Mutating a helical minibinder against a bacterial Sel1 repeat family protein

The target was a bacterial Sel1 repeat family protein, or possibly one domain of it: MNLQEFKNRLAANNPPQDIPLPLQALWYEAKGDWDQAHHLAQSAGDAAGAWVHAYLHRKEGDLSNAAYWYSRAGKTVSQLPLKAEWEEITQALLQQQS

The starting design was a minibinder of 91 residues: SEEEIAKLFNRFSRRFKHLREEFLHGLKEIKEKLPGSDEEEKEKEKFRKDFKAIFNTTLAEFNAEVEKLKKHPGFEELVKFIKDLKELLNQ

Computed backbone of the complex, before any changes:
């Protein structure tokens, strides 16, 4: 699945169930369900989940919590616009599925 | 104003609730991955230290916003009104 196919799936009522939890979290965030996205990102328990988790806190303006999760993901705090970071994370995680 | 106070309360209530949830979840994960070991206690202490730092920063931000509210003219007027009413009730 590429980024455009993932974006096309935003028209559906549910995310693809066969993708990792961090990607499902990004799907829910794009649909406006921050709380479900947060739950799924935290449940993933890996670096990919931590990266999505950091993004979610940056989006809500909780930069101190976001900084912790960026560090757990092995990333620096992003300076990209939020939509651009969403695409960066989604693209990177989709490529990791190959 | 009441709307400004409510927005401040809601914003920080969510942030503190997230910290509590994430802290409890992280303690559970450490126990599940390192049960009954010196490594478990060592990892929990490091995790607690990290979350105390986040908490202290968040609390400092909250307190700074509260101090701005105390300097608002409406806040000072309310404090004076309450003080005057208290004096009246004690007569």
């Amino acid at each position: 699945m590429n980024l455009q196919e993932f974006k096309n799936r935003l028209a559906a009522n549910n995310p693809p169930q066969d993708i990792p939890l961090p990607l499902q979290a990004l799907w829910y965030e794009a649909k406006g369900d921050w709380d479900q996205a947060h739950h799924l990102a935290q449940s993933a328990g890996d670096a990919a989940g931590a990266w999505v988790h950091a993004y979610l806190h940056r989006k809500e303006g909780d930069l101190s919590n976001a900084a912790y999760w960026y560090s757990r993901a092995g990333k620096t705090v992003s300076q990209l616009p939020l939509k651009a970071e969403w695409e960066e994370i989604t693209q990177a995680l989709l490529q990791q599925q190959s | 104003s009441e709307e400004e106070i409510a927005k401040l309360f809601n914003r920080f209530s969510r942030r503190f609730k997230h910290l509590r949830e994430e802290f409890l979840h992280g303690l559970k994960e450490i126990k599940e991955k390192l049960p009954g070991s010196d490594e478990e206690e060592k990892e929990k202490e490091k995790f607690r230290k990290d979350f105390k730092a986040i908490f202290n920063t968040t609390l400092a931000e909250f307190n700074a916003e509260v101090e701005k509210l105390k300097k608002h003219p409406g806040f000072e007027e309310l404090v004076k009104f309450i003080k005057d009413l208290k004096e009246l009730l004690n007569q």

The site on the target was largely helical. It included an aromatic and polar cluster of Trp34, His38, His53, His57, Asn65 and Trp69, the acidic residues Asp35, Glu60 and Asp62, and a surface formed by Ser64 and Tyr68. From the binder's first helix, Arg14 and Arg15 made salt bridges to the acids, His18 and Glu22 met the cluster, and His25 lay against target Gln42. From its second helix, Asp50, Phe51, Ile54, Thr57 and Thr58 covered target Ser64, Asn65 and Tyr68.

Every structure and every effect on binding here was computed, and none was measured. Each trial mutated the best design so far, which I call the reference, and was judged against it.

In the first trial, the complex carrying H18N/E22M was predicted to be far less stable than the reference. Binder His18 had rested on target Trp34 and His57 and hydrogen bonded to Glu60, while binder Glu22 had hydrogen bonded to target His38, His53, His57, Asn65 and Trp69. The variant could not be placed reliably on the target. Methionine cannot reproduce that polar network, and asparagine has no ring to pack with, so either mutation could have been responsible.

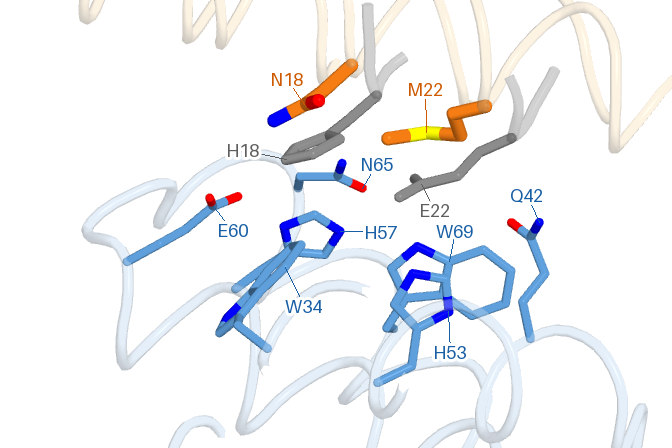
H18N/E22M laid onto the reference pose, with old side chains in gray, new ones in orange and target residues, including Trp34, His53, His57 and Glu60, in blue. Dashes in these pictures mark polar contacts in a single prediction; the text goes by what most predictions agree on, which may be fewer bonds.

Relative to the reference, F9L made the modelled interaction neither stronger nor weaker. Position 9 lay in the binder's first helix, but neither phenylalanine nor leucine kept up a contact with the target, which probably explains why this exchange of hydrophobic residues mattered little. Phe9 stayed.

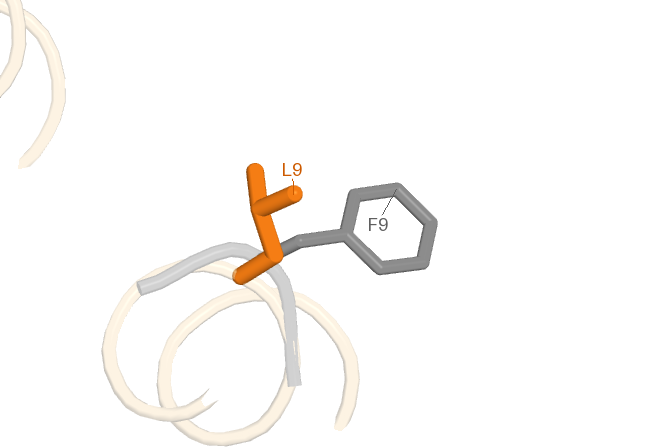
F9L, with no target residue near enough to be drawn.

My read on H18S/E22Y was a large loss in predicted affinity. No dependable binding mode emerged. Serine is probably too short to replace the binder histidine against target Trp34 and His57, and tyrosine puts a bulky, neutral ring where a carboxylate had met the target histidines. The trial did not separate these effects.

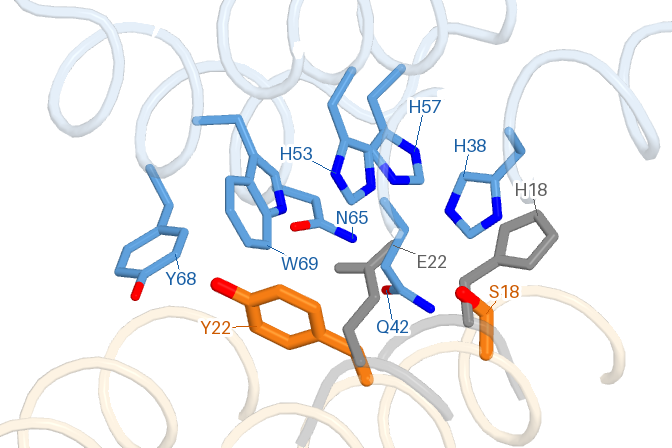
H18S/E22Y laid onto the reference pose, near target His38, His53, His57, Asn65 and Trp69.

The binder carrying L19D/E29D fell far short of the reference in computed binding. Both positions were in the first helix, where Leu19 had only grazed target Asn65, and Glu29 had grazed target Gln42 and Gly45. Such light contacts hardly explain the result, and the variant's placement was uncertain. Aspartate is a poor helix former, so introducing it twice may have unsettled this helix.

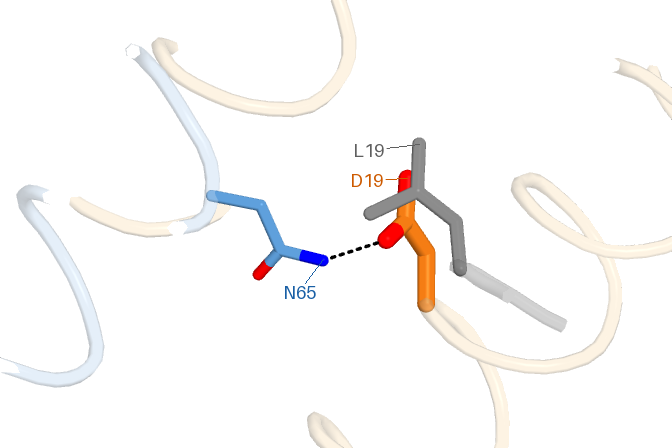
L19D beside target Asn65.

With R15H/H25T, predicted binding deteriorated sharply. Binder Arg15 had packed against target Asp62 and formed a salt bridge with it, and binder His25 had leaned on target Gln42. The new contacts could not be read with confidence. A shorter, mostly neutral histidine would be expected to give up the salt bridge, and threonine offers less reach at position 25, but I could not assign the loss to either alone.

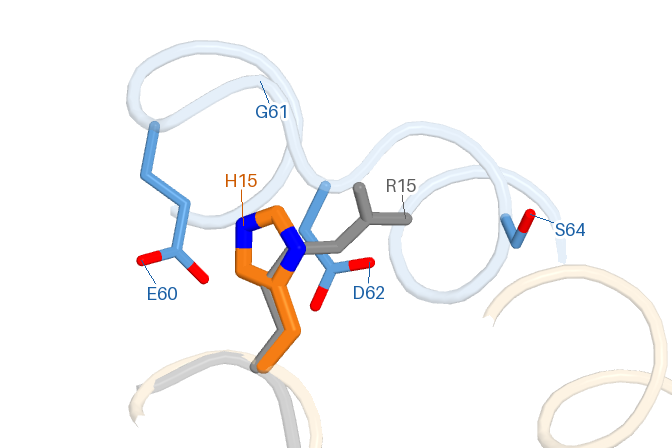
R15H with target Glu60, Gly61, Asp62 and Ser64.

The computed interface for L19E was worse than that of the reference. Leucine's glancing contact with target Asn65 gave way to a model with no well-defined docking. Glutamate is comfortable in helices, so helix propensity seems an unlikely cause here. A negative charge near target Asp62 may have been unfavorable, which would also fit the earlier variant with aspartate at this position.

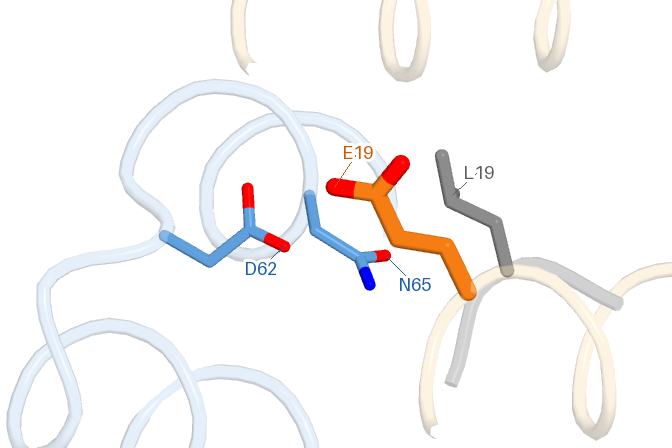
L19E with target Asp62 and Asn65.

Carrying E22V, the modelled complex appeared far less stable than the reference. This mutation isolated binder position 22, and it was enough to leave the binding mode unresolved. Valine's side chain cannot accept hydrogen bonds, so I would infer that the target's histidines, Asn65 and Trp69 had lost an important polar partner.

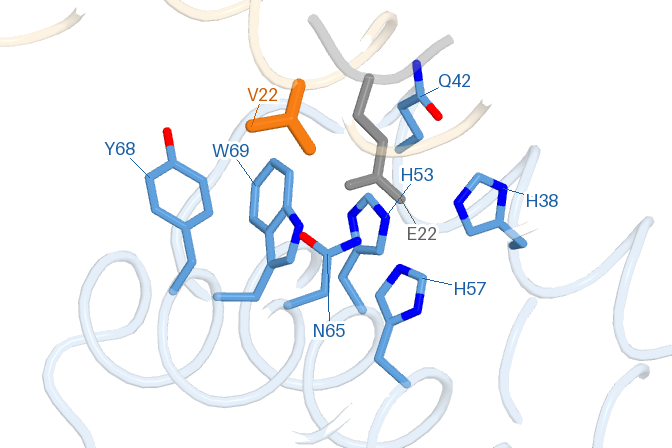
E22V among target His38, His53, His57, Asn65, Tyr68 and Trp69.

Relative to the reference, E22S made the predicted interaction weaker. Again the binder found no convincing position on the target. Serine is polar, but its small, uncharged hydroxyl sits close to the backbone and probably could not reach across the target cluster as glutamate had. The starting design remained the reference.

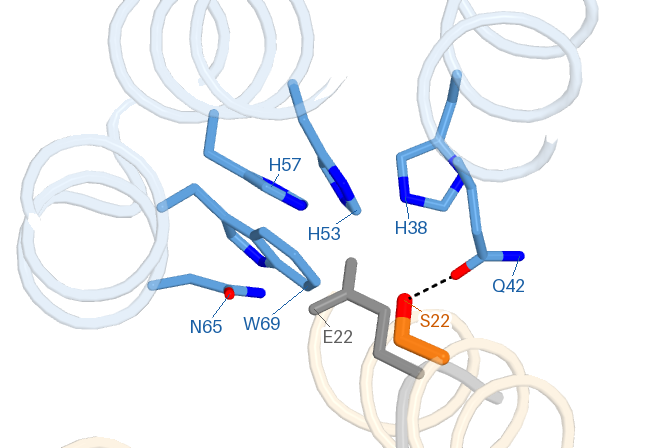
E22S with target His38, Gln42, His53, His57, Asn65 and Trp69.

I read L19V/T57S as a gain in predicted affinity. Binder Val19 brushed target Asn65 much as leucine had. In the second helix, Thr57 had packed against target Ser64, whereas Ser57 hydrogen bonded to it, and binder Thr58 lost its own hydrogen bond to that serine. This trade does not clearly explain the gain, and neither mutation can take the credit alone. Both were carried forward into the new reference.

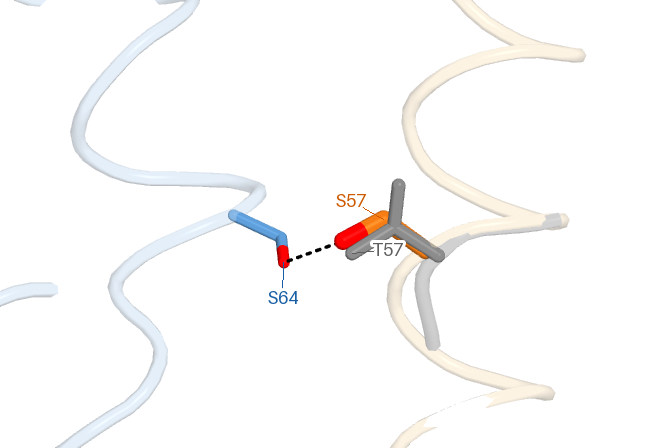
T57S beside target Ser64.

The binder carrying A6E roughly matched the reference in modelled binding. Neither alanine nor glutamate at this early position in the first helix made a lasting contact with the target, so the added charge was presumably too remote to matter. The mutation was not kept.

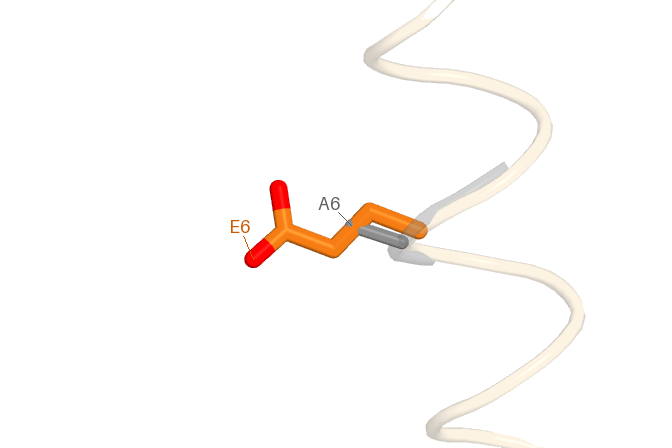
A6E, with no target residue within drawing range.

With S57V, predicted binding improved greatly. Binder position 57 gave up its hydrogen bond to target Ser64 and packed against that residue instead. A hydrogen bond between serines may be worth little when water can satisfy both, whereas valine offers a compact nonpolar surface. It has nearly the shape of the original threonine, without a hydroxyl to desolvate. Val57 joined Val19 in the reference.

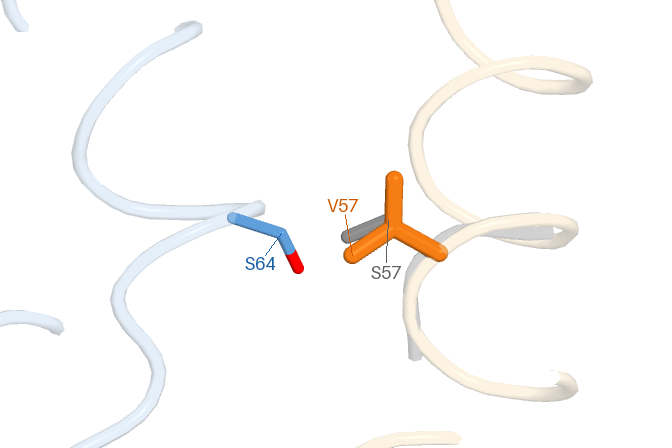
S57V beside target Ser64.

For I54S, the computed interface was much worse than that of the reference. Ile54, in the binder's second helix, had lain across target Ser64, Asn65 and Tyr68, and with serine there the complex had no trustworthy arrangement. The likely cost was the lost hydrocarbon bulk, since even polar target residues present carbon surfaces to pack against, especially the tyrosine ring.

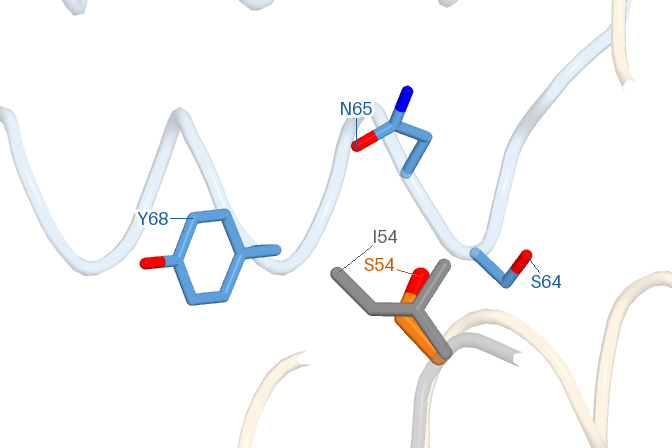
I54S with target Ser64, Asn65 and Tyr68.

Carrying E22S, now alongside Val19 and Val57, the complex was predicted to be far less stable than the reference. In this background binder Glu22 had kept its hydrogen bonds and packed against target Trp69 as well as His38 and His53. Serine again left the docking uncertain, suggesting that the gains elsewhere could not stand in for this network.

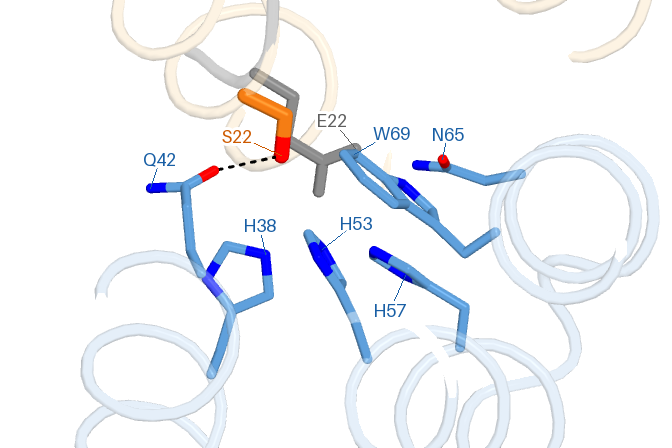
E22S in the Val19/Val57 binder, with target His38, His53, His57, Asn65 and Trp69.

Relative to the reference, E22L made the modelled interaction much weaker. No reliable geometry was obtained. Leucine is closer to glutamate in size than valine or serine is, but its side chain offers nothing to the target's hydrogen bond donors. Simply filling the space at binder position 22 was apparently not enough.

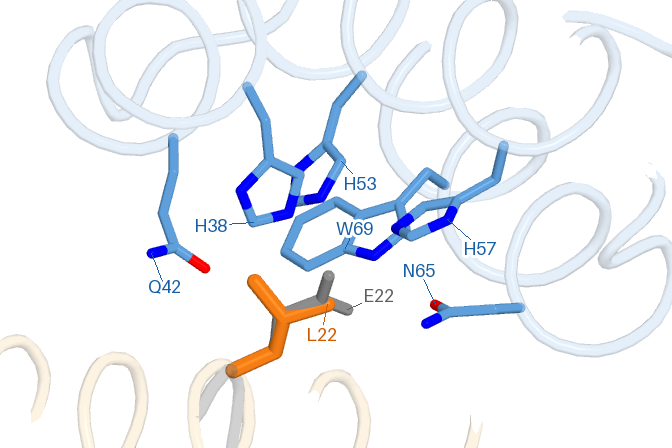
E22L laid onto the reference pose, among target His38, His53, His57, Asn65 and Trp69.

My read on K33R/D50R was a steep drop in predicted affinity. In the binder's first helix, Lys33 had just reached target Gly45, and Arg33 held no regular contact. In the second, Arg50 packed against target Tyr68 as Asp50 had. These small differences do not account for the outcome. Reversing the charge at position 50 may have disturbed the local electrostatics, but that mutation was not tested alone.

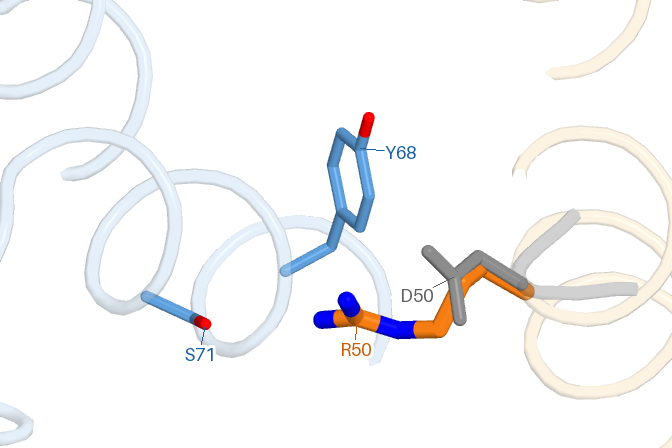
D50R with target Tyr68 and Ser71.

The binder carrying F47V/V57Y underperformed the reference by a wide margin in computed binding. Phe47, in the second helix, had rested against target Tyr68, and the smaller valine lost that contact. Binder Tyr57 still packed against target Ser64. Reduced cover on Tyr68, an oversized ring at position 57, or both could have been to blame.

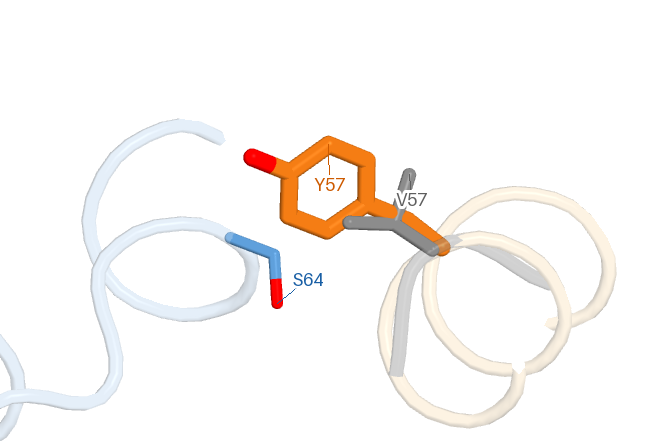
V57Y beside target Ser64.

With E22Q/H25L, predicted binding deteriorated severely. Yet binder Gln22 hydrogen bonded to the same target residues as glutamate, losing only its packing against His38, and binder Leu25 still lay on target Gln42. Nearby, binder His18 gained packing against target His38 and lost its hydrogen bond to Glu60. I suspect that a neutral amide makes weaker bonds here than a carboxylate, although Leu25 or the altered His18 contacts could also have contributed.

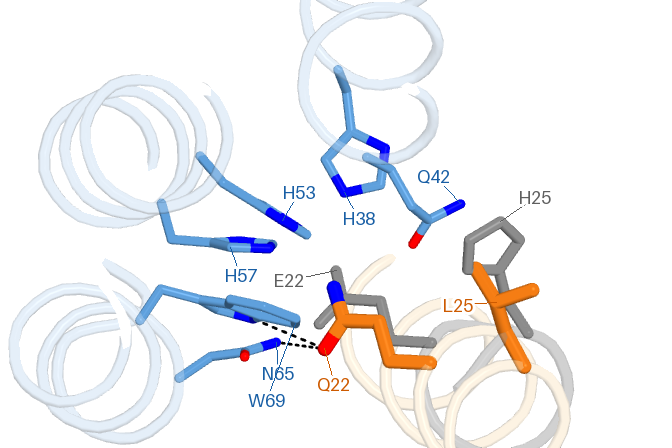
E22Q/H25L with target His38, Gln42, His53, His57, Asn65 and Trp69.

The modelled interface for I54T came out far worse than that of the reference. Binder Thr54 still packed against target Asn65 but no longer against Ser64 or Tyr68, and a new hydrogen bond from binder Arg15 to target Ser64 did not make up the difference. Threonine keeps isoleucine's branching but is smaller and more polar. Together with I54S, this pointed to a need for nonpolar bulk here.

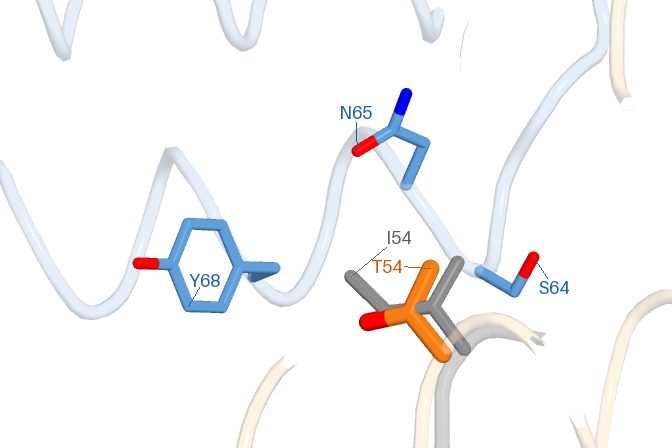
I54T with target Ser64, Asn65 and Tyr68.

The best design overall carried L19V/T57V relative to the start, having reached Val57 by way of serine. It had a confidently modelled interface and was predicted to bind far better than the starting design. Its sequence was: SEEEIAKLFNRFSRRFKHVREEFLHGLKEIKEKLPGSDEEEKEKEKFRKDFKAIFNVTLAEFNAEVEKLKKHPGFEELVKFIKDLKELLNQ

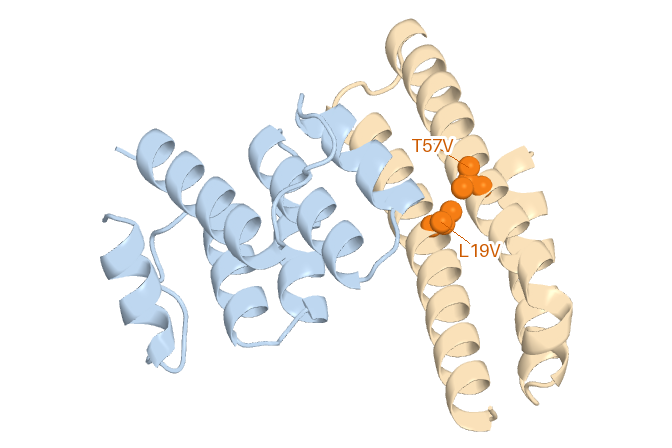
The whole final complex, with the target in pale blue, the binder in pale orange and the side chains introduced by L19V/T57V as orange spheres.

On the binder's first helix, the predictions favored a glutamate at position 22, hydrogen bonded to target His38, His53, His57, Asn65 and Trp69. Every variant that replaced it fared worse. Around it, the best design kept Arg14 against target Asp35 and Glu60, Arg15 against Asp62, His18 against Trp34, His57 and Glu60, and His25 against Gln42. The case for these was less direct, because Arg14 was never mutated and the others changed only in pairs.

On the second helix, the predictions favored nonpolar packing: a full-sized isoleucine at position 54 spanning target Ser64, Asn65 and Tyr68, and a compact valine at 57 against Ser64, with binder Phe47, Asp50 and Phe51 retained around target Tyr68. They argued against short or hydrophobic replacements for Glu22, small polar residues at 54 and an acid at 19, where valine was accepted. Arginine at 50, valine at 47 and tyrosine at 57 were suspect only as members of paired mutations, while the changes at positions 6 and 9, away from the target, made little predicted difference.